# Editing a minibinder against a HicB family antitoxin

The target was a bacterial HicB family antitoxin from a type II toxin-antitoxin system.

Target sequence: MQQAYTAVVKREAGAWIGWIEEVPGVNCQEATREELLESLRVTLAEAIEFNRADAIDAAGHGFEELPIAV

Starting binder sequence: SSRRERAAREFIRILLRILPRDGRLSPFKILRSFKRLLAENPDADLEDVVEEFFEEFSDSAEDEFEDVIEELYEEFMEALEEILSQ

Backbone model:
Amino acid sequence: MQQAYTAVVKREAGAWIGWIEEVPGVNCQEATREELLESLRVTLAEAIEFNRADAIDAAGHGFEELPIAV
Amino acid sequence: SSRRERAAREFIRILLRILPRDGRLSPFKILRSFKRLLAENPDADLEDVVEEFFEEFSDSAEDEFEDVIEELYEEFMEALEEILSQ
């Protein structure tokens, strides 16, 4: 199952702002809607990789990564 | 995990706790900038990199964020003392 994420986007104070519903701390502000969507995509990818690294670091050695469908 | 990795993990936890979800200050974008400064200064003492980061952050931020940046600094310095005591 491919995981998808959901962005909330809005125009505010002459800019475009948005954030990802599923991942805290991924919020961006850009001049255009397209720039916002790209900024969200890049920042989301960084957050996902950071969270993955943090989770497996806690496991030490001898761990497995298994997908869980929802 | 290194002290720098622990510092980054503590910093994001602090950012997520203090900054609003829908605010203009973005936790993971701030973390990106912090990690970049760490990478640019591989041999510097961690305390010195953190001080430089917050000086730059404060200098570049709009005045309305002064109080929250000070709060982030105080919380992070407290966490950093714990990391360095280990």
């Amino acid at each position: 199952m491919q995981q998808a994420y959901t962005a909330v986007v809005k125009r505010e104070a002459g800019a475009w702002i948005g954030w990802i519903e599923e991942v805290p701390g991924v919020n961006c502000q850009e001049a255009t809607r397209e720039e916002l969507l790209e900024s969200l995509r890049v920042t989301l990818a960084e957050a996902i990789e950071f969270n993955r690294a943090d989770a497996i670091d806690a496991a030490g050695h001898g761990f497995e990564e298994l997908p869980i469908a929802v | 995990s290194s002290r720098r990795e622990r510092a980054a993990r503590e910093f994001i936890r602090i950012l997520l706790r203090i900054l609003p979800r829908d605010g203009r200050l973005s936790p993971f974008k701030i973390l990106r900038s912090f990690k970049r400064l760490l990478a640019e200064n591989p041999d510097a003492d961690l305390e010195d990199v953190v001080e430089e980061f917050f000086e730059e952050f404060s200098d570049s931020a709009e005045d309305e964020f002064e109080d929250v940046i000070e709060e982030l600094y105080e919380e992070f310095m407290e966490a950093l003392e714990e990391i360095l005591s280990q």

All structures and changes in binding described here were predicted, not measured.

## 1. I12K/R21M/D22G

Binder I12, in helix 1, rested on target F50. In the following loop, R21 hydrogen-bonded to the target backbone at I20 and E21, and D22 touched target W19.

This mutant outperformed the starting design in silico, and all three edits were carried forward. K12 kept the F50 contact while adding a hydrogen bond to target N51 and a salt bridge to target D54. M21 settled against target P24, G22 made little contact, and binder R24 gained a backbone hydrogen bond to target Q29. Lysine plausibly suited a site with both nonpolar and acidic surfaces, although no edit was tested alone.

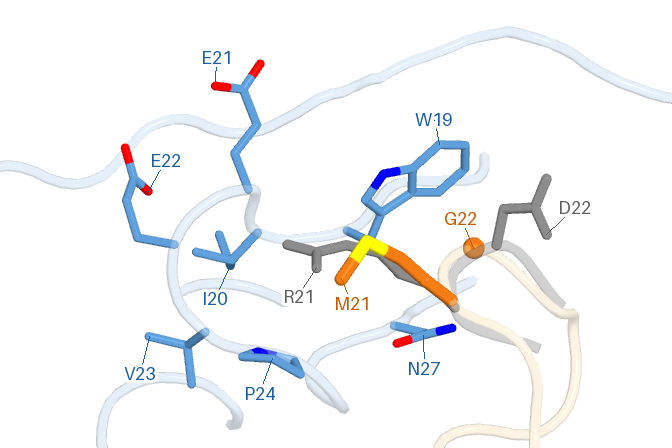
R21M and D22G near target W19, E21 and P24, with old side chains gray, new ones orange and target residues blue. The close-ups each come from a single predicted structure, whose polar contacts are dashed; the description keeps to bonds found in a majority of the models.

## 2. R24K/F28D/K35R

Binder R24 lay against target Q29. In helix 2, F28 covered target G25, A47 and F50, and K35 also touched F50.

The mutant underperformed the best design so far in silico. R35 retained its contact, but D28 lost F50, K24 only grazed Q29, and binder K12 lost its salt bridge. Placing a carboxylate on a largely nonpolar patch may have been costly.

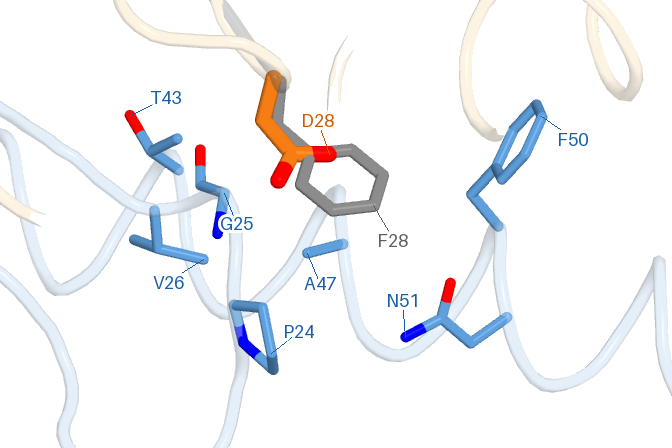
F28D beside target G25, A47 and F50.

## 3. A8W/L25Y/K29F

Binder A8, in helix 1, touched target F50, loop residue L25 brushed target N27, and K29 in helix 2 formed a salt bridge with target E30.

In silico, this combination underperformed by a wide margin. It could not be placed reliably on the target, so crowding and the missing charge were only possible explanations.

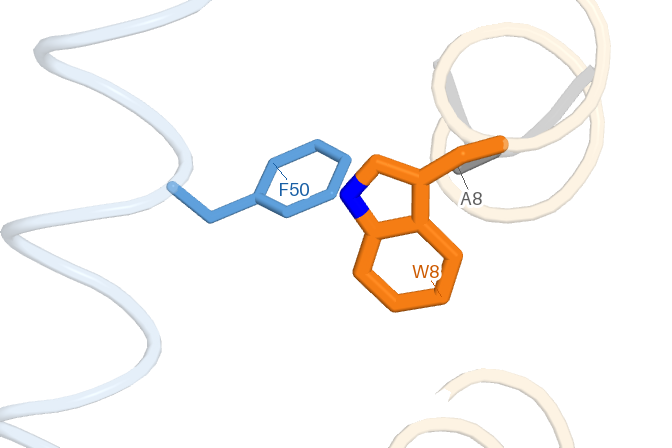
A8W beside target F50, overlaid on the earlier design's pose.

## 4. L16W/F28V/R32H

Binder L16, in helix 1, touched target P24, and F28 covered target G25, A47 and F50. R32, in helix 2, hydrogen-bonded to target T43 and paired with target E46.

The mutant underperformed heavily in silico. W16 and V28 both reached additional target residues, but H32 lost the hydrogen bond and salt bridge, and binder R24 lost its bond to target Q29. Histidine, shorter and mostly neutral, was probably a poor substitute for arginine beside a glutamate.

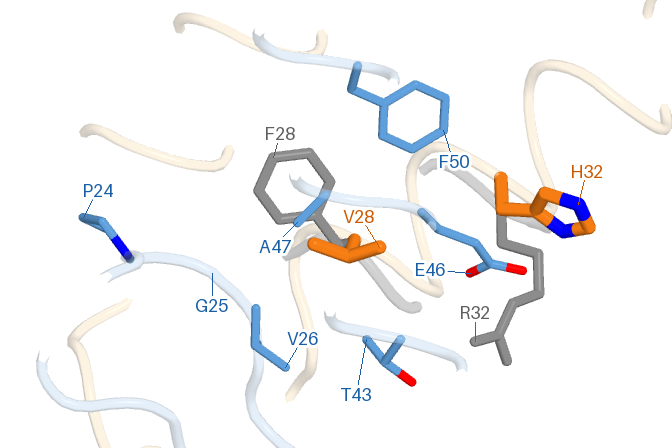
F28V and R32H near target G25, T43, E46 and F50.

## 5. R24K/K29R

Binder R24 leaned on target Q29 and bonded to it through the backbone, while K29 paired with target E30.

These charge-preserving edits underperformed in silico. R29 kept the salt bridge, but K24 again nearly lost Q29, suggesting that the loop needed more from arginine than its charge.

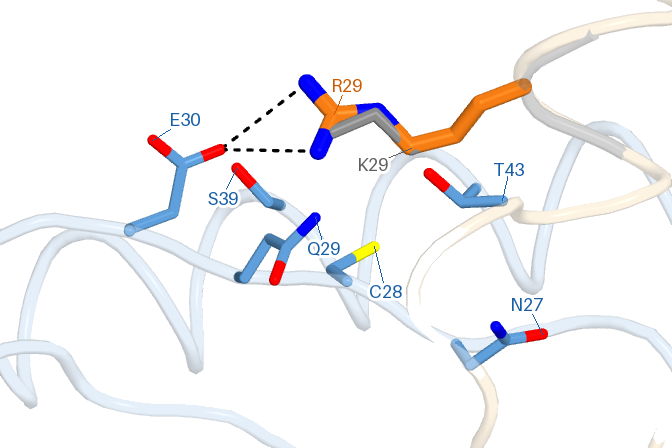
K29R near target Q29, E30 and S39.

## 6. S1Q/G23L/F28A

The binder's terminal S1 skimmed target D57, loop residue G23 made a backbone hydrogen bond to target N27, and F28 sat on target G25, A47 and F50.

This mutant underperformed severely in silico and gave no trustworthy bound structure. Leucine may have disfavored a loop shape available to glycine, and alanine may have left the nonpolar patch uncovered.

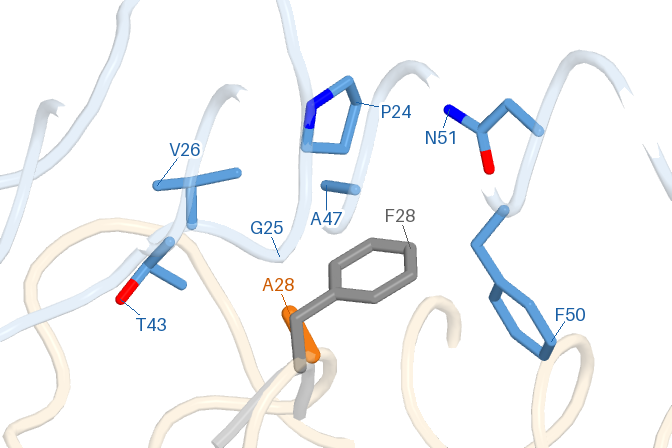
F28A beside target G25, A47 and F50.

## 7. K12I/F28M/L31Y

Binder K12, F28 and helix 2 residue L31 all touched target F50, with K12 also engaging target N51 and D54.

Together the edits greatly underperformed in silico. I12 and Y31 still met F50, whereas M28 left it for target T43 and E46. Isoleucine could not supply lysine's hydrogen bond or salt bridge, which likely contributed.

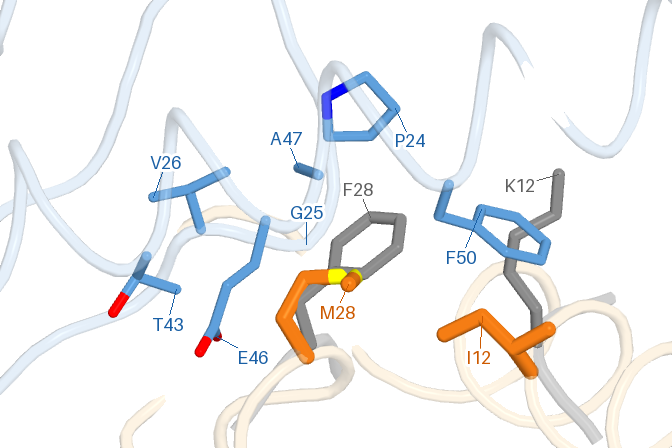
F28M and K12I near target T43, E46 and F50.

## 8. K12I/L31W/R32H

Binder K12 engaged target F50, N51 and D54, L31 touched F50, and R32 held target T43 and E46.

In silico, the mutant underperformed by a large margin. I12 and W31 touched only F50, and H32 made just a hydrogen bond to E46. Removing positive charges from both helices probably weakened the predicted fit to this acidic surface.

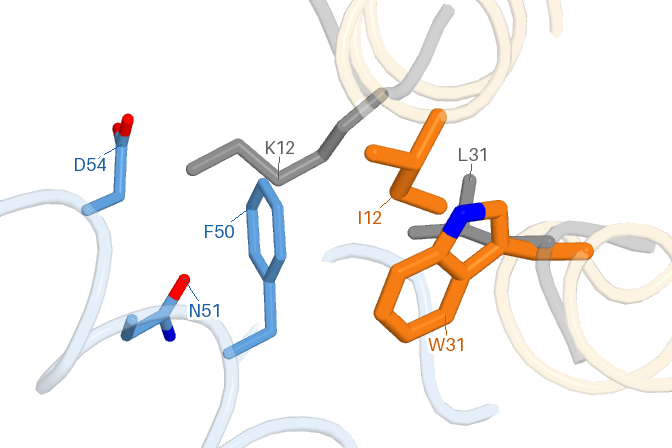
K12I and L31W beside target F50, N51 and D54.

## 9. A8Y/R24S

Binder A8 lay against target F50, and R24 against target Q29.

The pair underperformed drastically in silico, with no dependable binding position. As in mutant 3, an aromatic ring at position 8 may have been too bulky, but losing R24 could also have mattered.

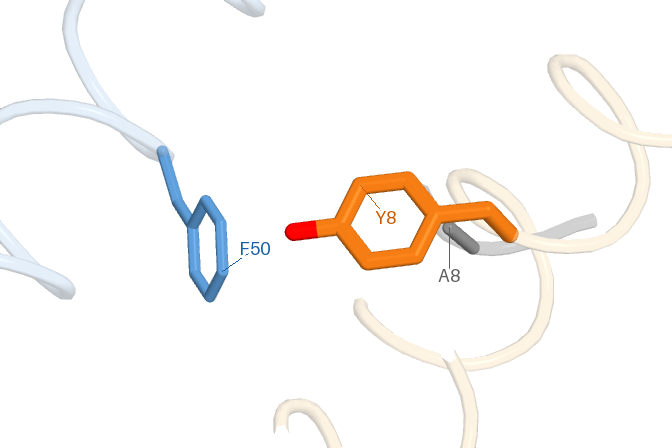
A8Y next to target F50.

## 10. R9W/S26Q/K29F

Binder R9, in helix 1, touched target F50 and formed salt bridges with target D54 and D57. Loop residue S26 hydrogen-bonded to the backbone of target N27, and K29 paired with target E30.

This mutant underperformed sharply in silico. Its placement was too uncertain to reveal contacts, though replacing basic residues with aromatics presumably sacrificed attraction to the target's acids.

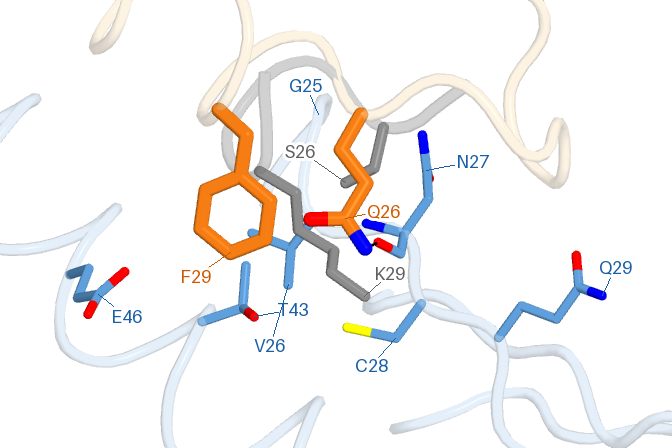
S26Q and K29F near target N27, C28 and Q29.

## 11. A8S/L31Y

Binder A8 and L31 both rested on target F50.

The mutant roughly matched the best design so far in silico and was not adopted. Y31 kept F50 and added a hydrogen bond to target D54, while S8 made no lasting contact and binder R9 lost its D54 salt bridge. Gains and losses may have cancelled. The result also made L31Y a less likely culprit in mutant 7.

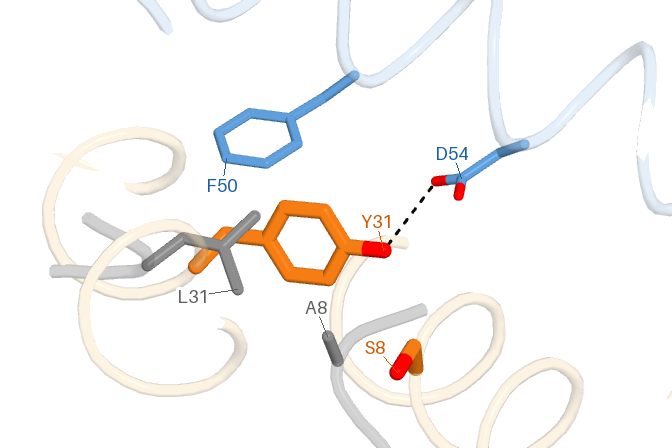
L31Y and A8S beside target F50 and D54.

## 12. P20L/P27A

Binder P20, in the loop, grazed target N27, while P27 opened helix 2 against target G25.

Replacing both prolines underperformed markedly in silico. L20 remained peripheral, A27 added a backbone hydrogen bond to G25, and binder R24 no longer leaned on target Q29. These contacts hardly explained so large a drop; perhaps the prolines had held the loop in shape.

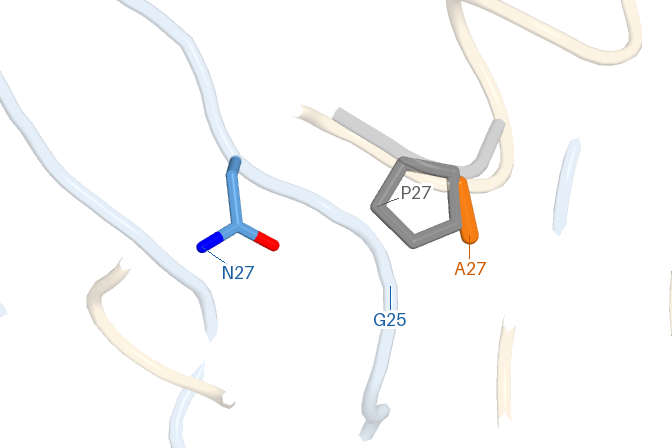
P27A beside target G25 and N27.

## 13. A8I/R9S/M21R

Binder A8 and R9 touched target F50, R9 also paired with target D54 and D57, and M21 lay on target P24.

The mutant underperformed in silico. I8 kept F50 and R21 recovered its original hydrogen bonds, but S9 offered only a hydrogen bond to D54. The missing salt bridges, along with a lost bond from binder R24 to target Q29, probably outweighed the gains.

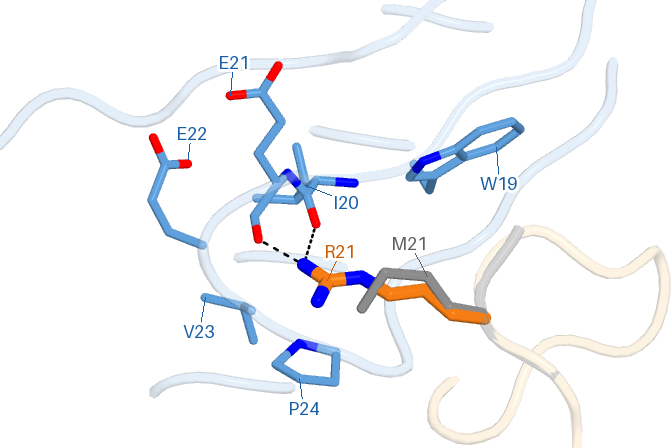
M21R near target I20, E21 and P24.

## 14. F28I/L72I

Binder F28 covered target G25, A47 and F50, whereas L72, in helix 4, had no consistent target contact.

This mutant outperformed the best design so far in silico, and both edits were kept. I28 preserved those contacts and the backbone hydrogen bond to G25 while also reaching target T43 and E46. Binder A8 and K12 drew away from F50. Since I72 stayed off the interface, a better fit at position 28 was the likelier cause, though unproven. Valine had made similar contacts in mutant 4, where the accompanying edits may have masked any benefit.

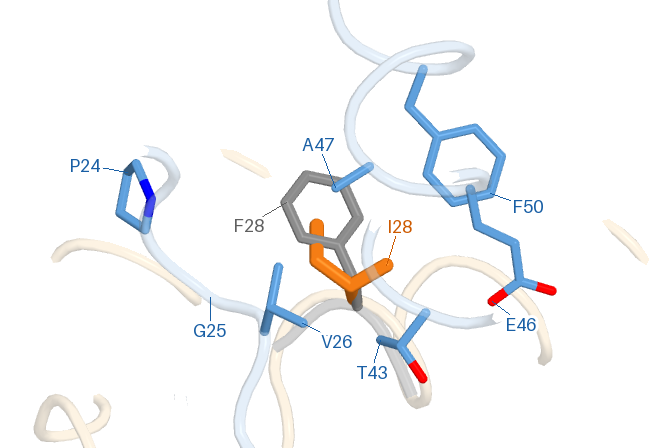
F28I among target G25, T43, E46, A47 and F50.

## 15. K12N/M21L/L25Y

In the updated binder, K12 engaged target N51 and D54, M21 rested on target W19, and L25 made a backbone hydrogen bond to target N27.

The mutant underperformed steeply in silico. L21 retained W19, but N12 touched only target F50 and Y25 lost the backbone bond. Losing polar contacts at either 12 or 25 could have been responsible.

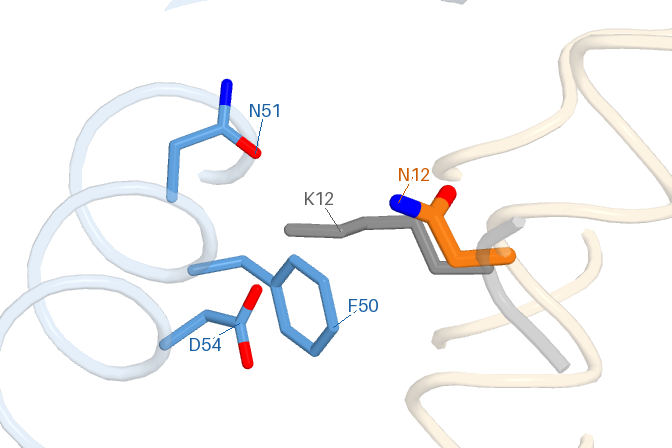
K12N beside target F50, N51 and D54.

## 16. E5S/G22P

Binder E5, in helix 1, sat near the similarly charged target D57, and G22 now made a backbone hydrogen bond to target N27.

In silico, the pair underperformed. S5 removed the like-charge pairing and P22 touched target W19, but the N27 bond vanished, as did binder R24's bond to target Q29. Proline, rigid and lacking an amide hydrogen, probably disturbed the loop.

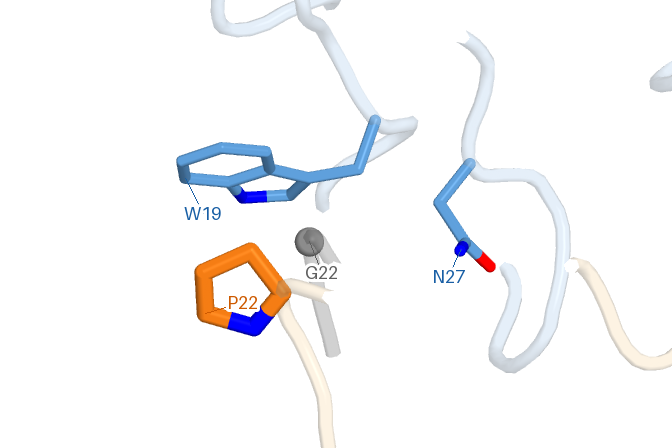
G22P beside target W19 and N27.

## What this target wants from a binder

The overall best was mutant 14, carrying I12K/R21M/D22G/F28I/L72I, which far outperformed the starting design in silico.

Final binder sequence: SSRRERAAREFKRILLRILPMGGRLSPIKILRSFKRLLAENPDADLEDVVEEFFEEFSDSAEDEFEDVIEEIYEEFMEALEEILSQ

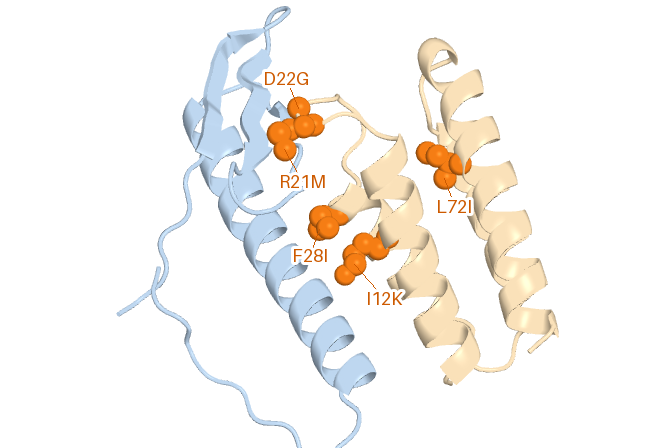
The final complex, with the target pale blue, the binder pale orange and side chains that differ from the start as orange spheres.

The predictions favored a nonpolar center: isoleucine at binder position 28 against target G25, A47 and F50, with leucine, or possibly tyrosine, at 31. Around it they favored long basic side chains, pairing binder R9, K12, K29 and R32 with target D57, D54, E30 and E46, respectively. They also favored a loop hydrogen-bonded along target N27 and Q29, retaining binder G22, G23, R24, L25 and S26 between P20 and P27.

Designs fared worse in the predictions when they lost those basic residues or prolines, replaced R24 or the loop glycines, placed aromatics at 8 or 25, or put aspartate or alanine at 28. Because every mutant combined edits, these preferences for individual positions remained inferences.